Student: The target is a DUF2249 domain-containing protein from Hydrogenophilus, possibly just one domain of it.

Target sequence: MSDPAVAHDKPWAEPPPGFTEVGCVTIDARTWLPPEPFNRTIETLETLHPDQWIRLLLYRHPLPLFDALDEWGWRYSCHDHGDGTVEIHIWKPLP

The starting design is a 90-residue minibinder: MPETREERMERLMERLISRLERELRRRGLELASLSDDEAFRLFPMLVFMPDYPPGPGYPALLAEVERKMGKYREVFYRAKRRVLEERAAQ

What is the site like?

Tutor: It is mostly helical. The target offers nonpolar side chains at L33, P34, P35, F38, P64 and W72, alongside acids such as E36, E46, D67 and E71. All structures here are computed, and each effect on binding is a model's rating of the interface, not a measurement. We compare each variant with the template, the best design so far.

Student: What happens with R5->K + F48->Y?

Tutor: It is predicted to bind much worse. In the binder's first helix, R5 forms a salt bridge with the target's E46, which lysine hardly reaches. In the second helix, F48 rests against the target's P34, P35, F38 and P64, while tyrosine keeps only P35 and F38. Its hydroxyl may suit this nonpolar patch poorly, but either swap could be responsible.

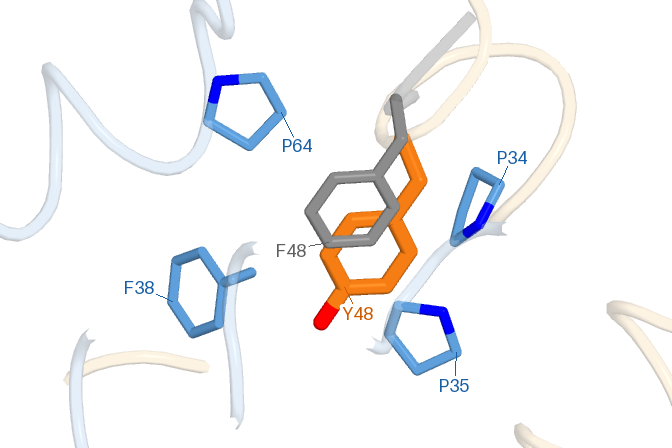
F48->Y beside the target's P34, P35, F38 and P64, with the old side chain gray, the new one orange and target residues blue. Here and below, any dashes link polar atoms that lie close in one sampled model; the text counts only contacts that most of the models share.

Student: And R19->L + M45->Y?

Tutor: Predicted affinity decreases sharply. The binder's R19, in the first helix, lies against the target's L63 and pairs with D67, whereas M45, in the second, only grazes P34. Leucine cannot form that salt bridge, and tyrosine may crowd the interface. The variant has no reliable placement, so both explanations are tentative.

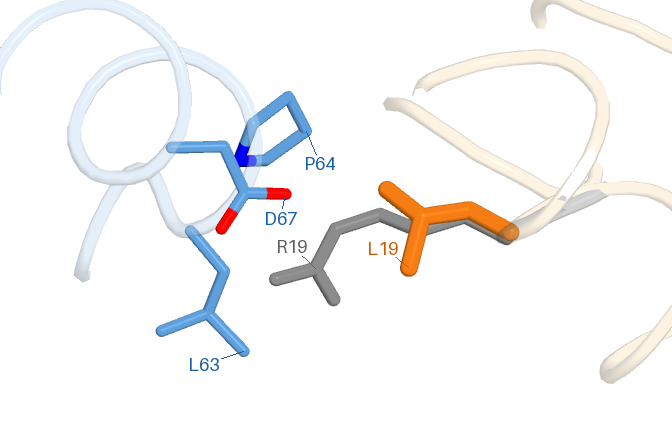
R19->L near the target's L63, P64 and D67, with the variant laid onto the earlier design's pose.

Student: What about F48->G alone?

Tutor: It is far inferior by the score, and the model cannot dock it with confidence. Glycine removes the whole ring that spans the target's prolines and F38, suggesting that this ring is an anchor.

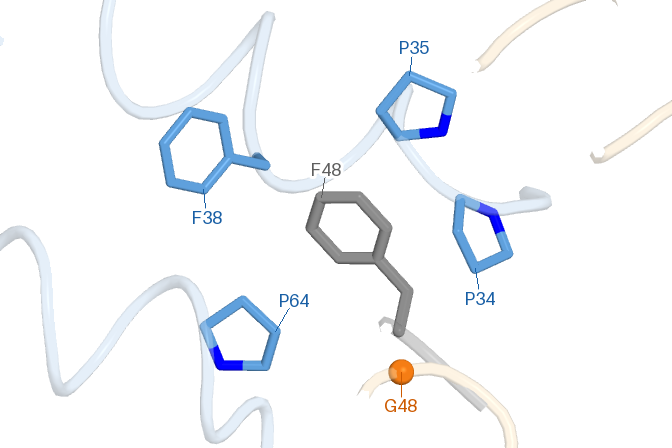
F48->G beside the target's P34, P35, F38 and P64.

Student: How does Y72->V fare?

Tutor: It is predicted to bind far worse, with an uncertain pose. From the binder's third helix, Y72 hydrogen-bonds to the target's N39. Valine is shorter and has no polar group, so the loss may reflect the missing bond, the missing bulk or both.

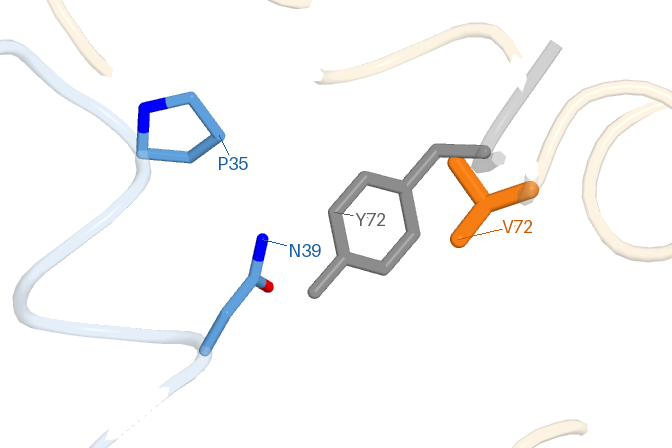
Y72->V near the target's P35 and N39.

Student: What does V47->Y do?

Tutor: Predicted affinity is about unchanged. Both side chains sit against the target's P64 from the binder's second helix, so the ring finds no additional partner. Other contacts come and go, and the starting design remains the template.

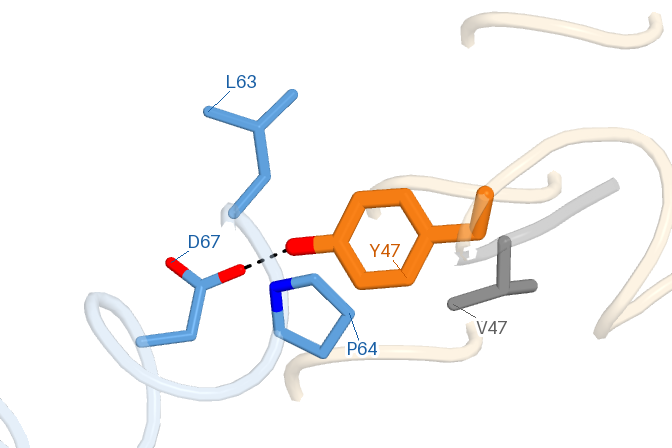
V47->Y near the target's L63, P64 and D67.

Student: And L61->R + E64->H?

Tutor: This variant is predicted to bind better and becomes the template. Both positions lie in the binder's third helix. Arginine preserves leucine's contact with the target's L33. The binder's E64 only brushes L33, while histidine hydrogen-bonds to the target's E36. Trading an acid for a hydrogen-bond donor near another acid plausibly helps, though the pair does not reveal each swap's share.

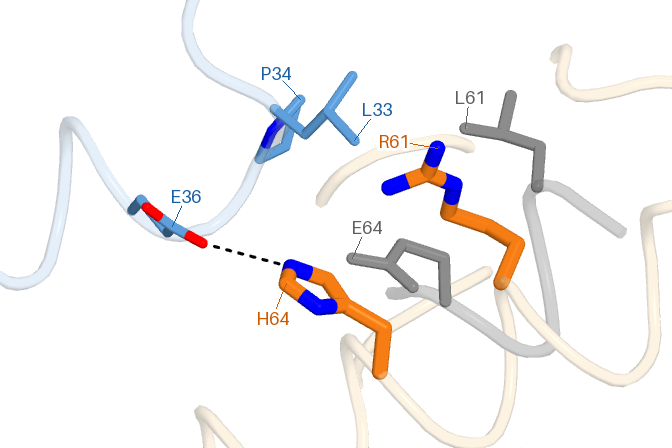
L61->R + E64->H beside the target's L33, P34 and E36.

Student: On that template, what about R5->E?

Tutor: Predicted affinity decreases. The salt bridge to the target's E46 gives way to two negative charges close together, which probably repel. The binder's H64 also loses its bond to the target's E36.

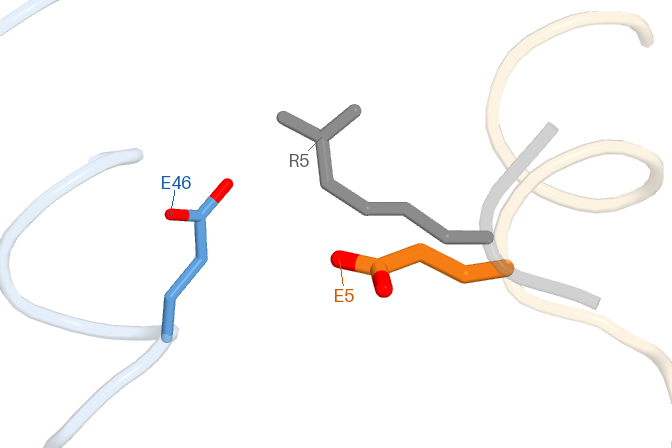
R5->E next to the target's E46.

Student: How does R61->K compare?

Tutor: It is inferior by the score. Lysine retains both the positive charge and the contact with the target's L33, so the contacts do not explain the drop. Charge alone seems insufficient here.

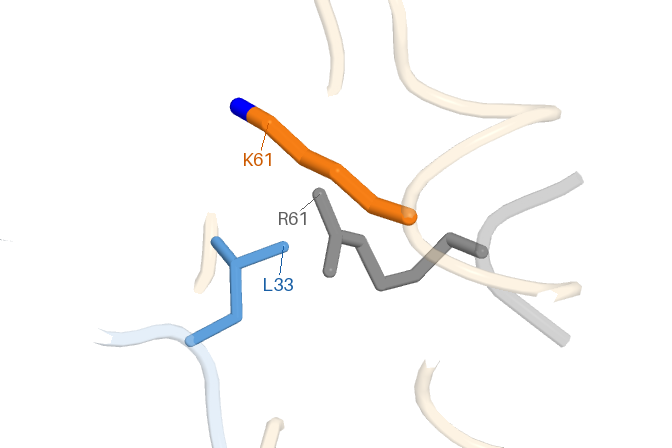
R61->K next to the target's L33.

Student: And R61->A?

Tutor: It too is predicted to bind worse. Arginine reaches the target's L33, whereas alanine makes no lasting contact with the target. Lost packing may contribute, although lysine shows that touching L33 is no guarantee.

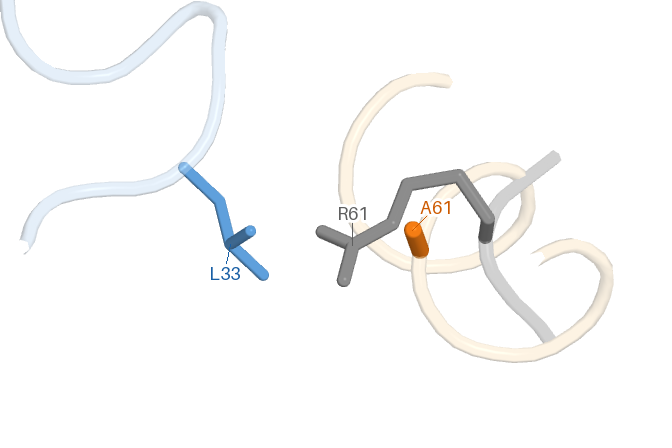
R61->A next to the target's L33.

Student: What comes of R11->K + R15->H?

Tutor: Predicted affinity decreases greatly. Both arginines extend from the binder's first helix to form salt bridges with the target's E71, and R15 also leans on D67. Lysine scarcely meets E71, while histidine touches and hydrogen-bonds to it but leaves D67. Losing both bridges at once may be the cost, though we cannot separate the swaps.

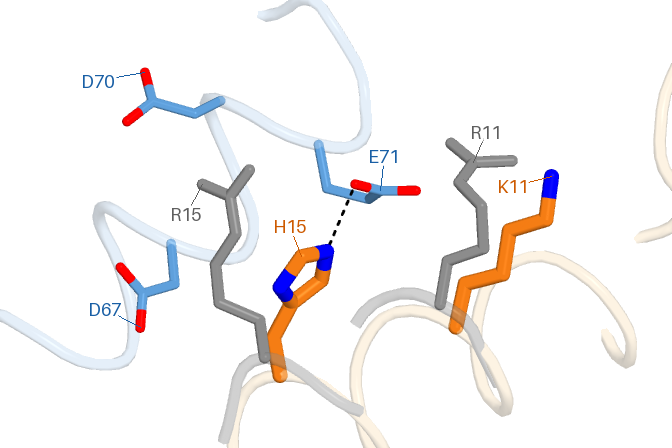
R11->K + R15->H near the target's D67, D70 and E71.

Student: What about F48->Q?

Tutor: It is far inferior by the score, with no trustworthy pose. In this template, phenylalanine covers the target's P35, F38 and P64. Glutamine offers some length but ends in a polar amide. Together with the glycine and tyrosine variants, this suggests a preference for a large, wholly nonpolar side chain.

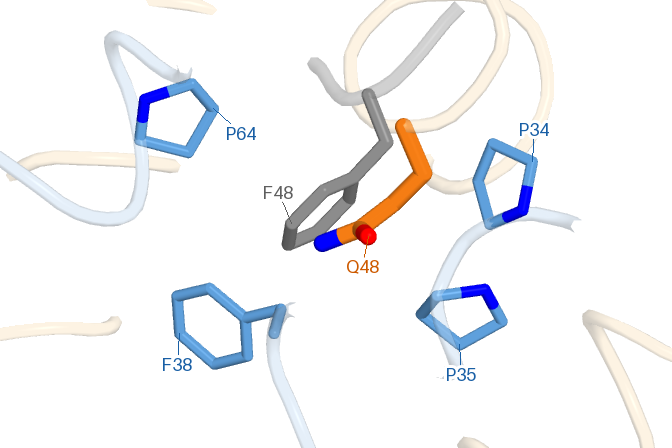
F48->Q beside the target's P34, P35, F38 and P64.

Student: How does P44->L do?

Tutor: Predicted affinity increases, and the swap joins the template. Neither residue, in the binder's second helix, touches the target consistently, and the binder's F48 and M49 even lose contact with the target's P35 and P34, respectively. The contacts therefore do not account for the gain. Proline lacks the backbone NH used in helical hydrogen bonding, so leucine might steady the helix.

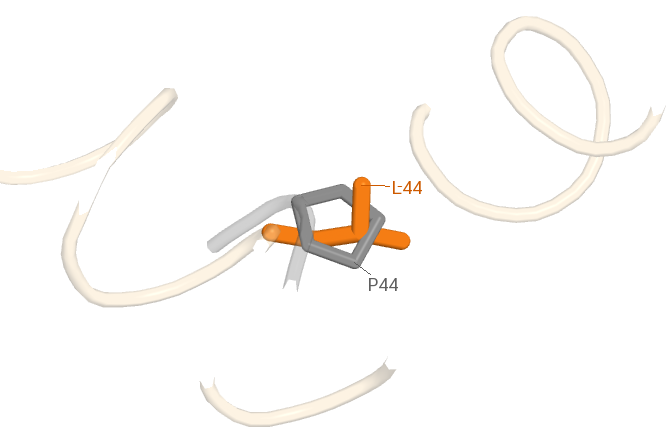
P44->L, with no target residue close enough to be drawn.

Student: And K68->N?

Tutor: It is about level by the score, so the template keeps lysine. From the binder's third helix, K68 contacts the target's P35 and forms a salt bridge with E36. Asparagine gives up E36 but retains P35 and a backbone hydrogen bond with N39, while the binder's Y72 regains its own bond to N39. The bridge appears dispensable or compensated.

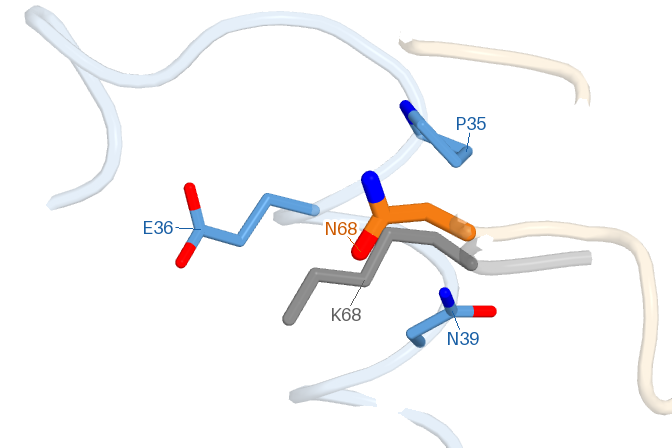
K68->N beside the target's P35, E36 and N39.

Student: What happens with R61->E?

Tutor: It is predicted to bind about as well, and arginine stays. In this template, R61 lies along the target's L33 and hydrogen-bonds to the backbone of P34, while glutamate only skims L33. The contacts do not explain why this is tolerated when lysine and alanine cost something in the previous template. Positive charge does not appear to be required.

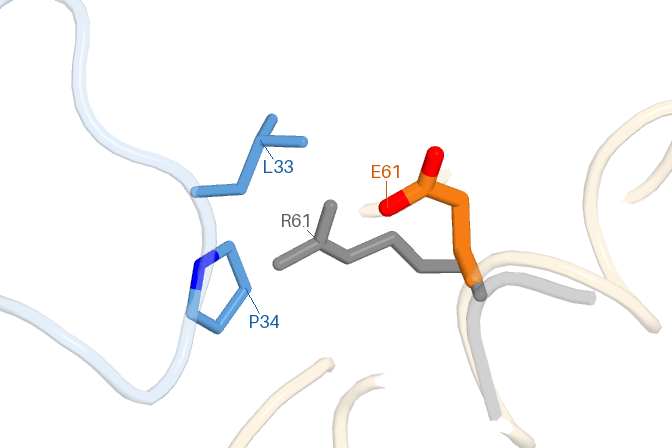
R61->E beside the target's L33 and P34.

Student: What about R15->V?

Tutor: Predicted affinity holds roughly steady, leaving the template as it is. Valine loses the salt bridge to the target's E71 but nestles against D67 and E71. The binder's R11 adds a hydrogen bond to the backbone of E71, so this bridge may be replaceable while R11 is present.

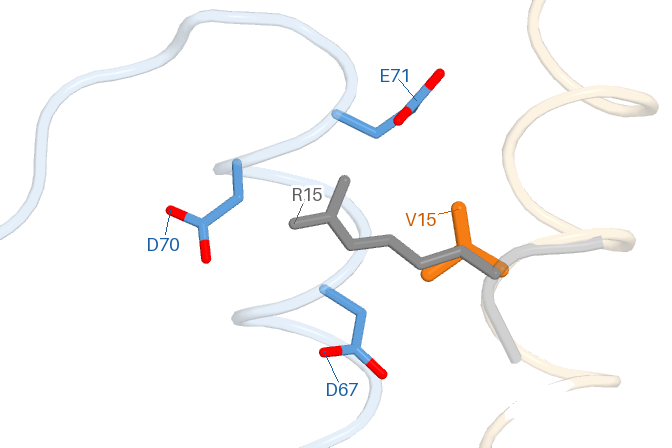
R15->V near the target's D67, D70 and E71.

Student: And R15->Y?

Tutor: It is predicted to bind much worse. Tyrosine touches the target's D67 but not E71, and the binder's L12 loses D67, although R11 gains the same backbone bond. Since valine also lacks the salt bridge, shape is the likelier problem. A rigid ring may fit badly here, which would also agree with the histidine variant.

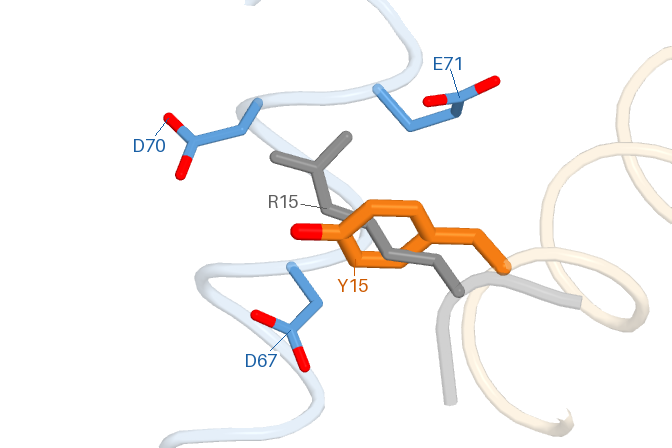
R15->Y near the target's D67, D70 and E71.

Student: How does M9->Y fare?

Tutor: It is superior by the score and is carried forward. In the binder's first helix, methionine contacts only the target's W72. Tyrosine keeps W72, extends to I42 and E46, and hydrogen-bonds to E46. The ring probably fills out the nonpolar surface while the hydroxyl finds an acidic partner.

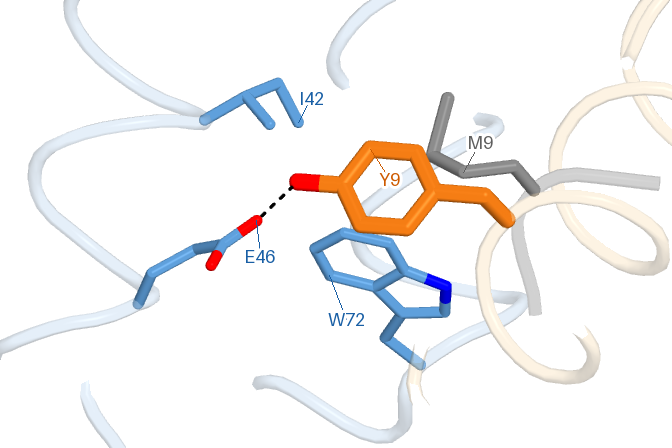
M9->Y beside the target's I42, E46 and W72.

Student: Which design is best overall?

Tutor: That one, combining M9->Y + P44->L + L61->R + E64->H. It is predicted to bind far better than the start, and its modelled interface is confident.

Final sequence: MPETREERYERLMERLISRLERELRRRGLELASLSDDEAFRLFLMLVFMPDYPPGPGYPARLAHVERKMGKYREVFYRAKRRVLEERAAQ

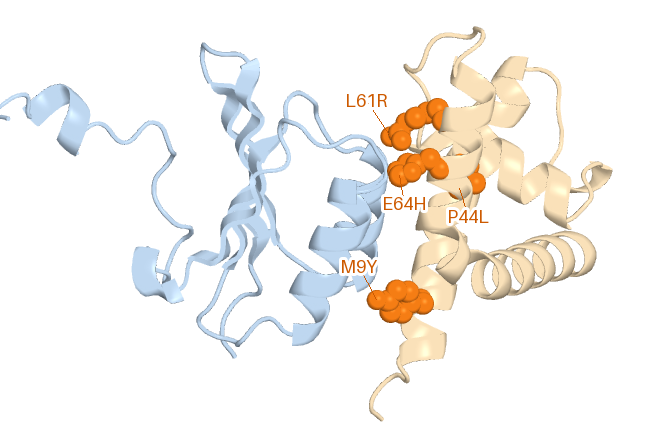
The whole final complex, with the target pale blue, the binder pale orange and side chains that differ from the start as orange spheres.

Student: So what does this target want from a binder?

Tutor: The predictions favor aromatic side chains at three binder positions: phenylalanine at 48 over the target's P35, F38 and P64, tyrosine at 9 by I42, E46 and W72, and tyrosine at 72 near F38 and N39. They favor arginine at binder position 5, facing the target's E46. Arginines at 11 and 19, facing E71 and D67, also seem worth keeping, though the evidence comes only from paired swaps.

Within the binder, leucine is preferred to proline at 44, and R61 with H64 is a favorable pair, although the histidine's hydrogen bond does not persist in the final model. There is latitude for valine at 15, tyrosine at 47, glutamate at 61 and asparagine at 68. The predictions argue against small or polar replacements at 48, valine at 72, an acid at 5, lysine or alanine at 61, and tyrosine, perhaps any ring, at 15.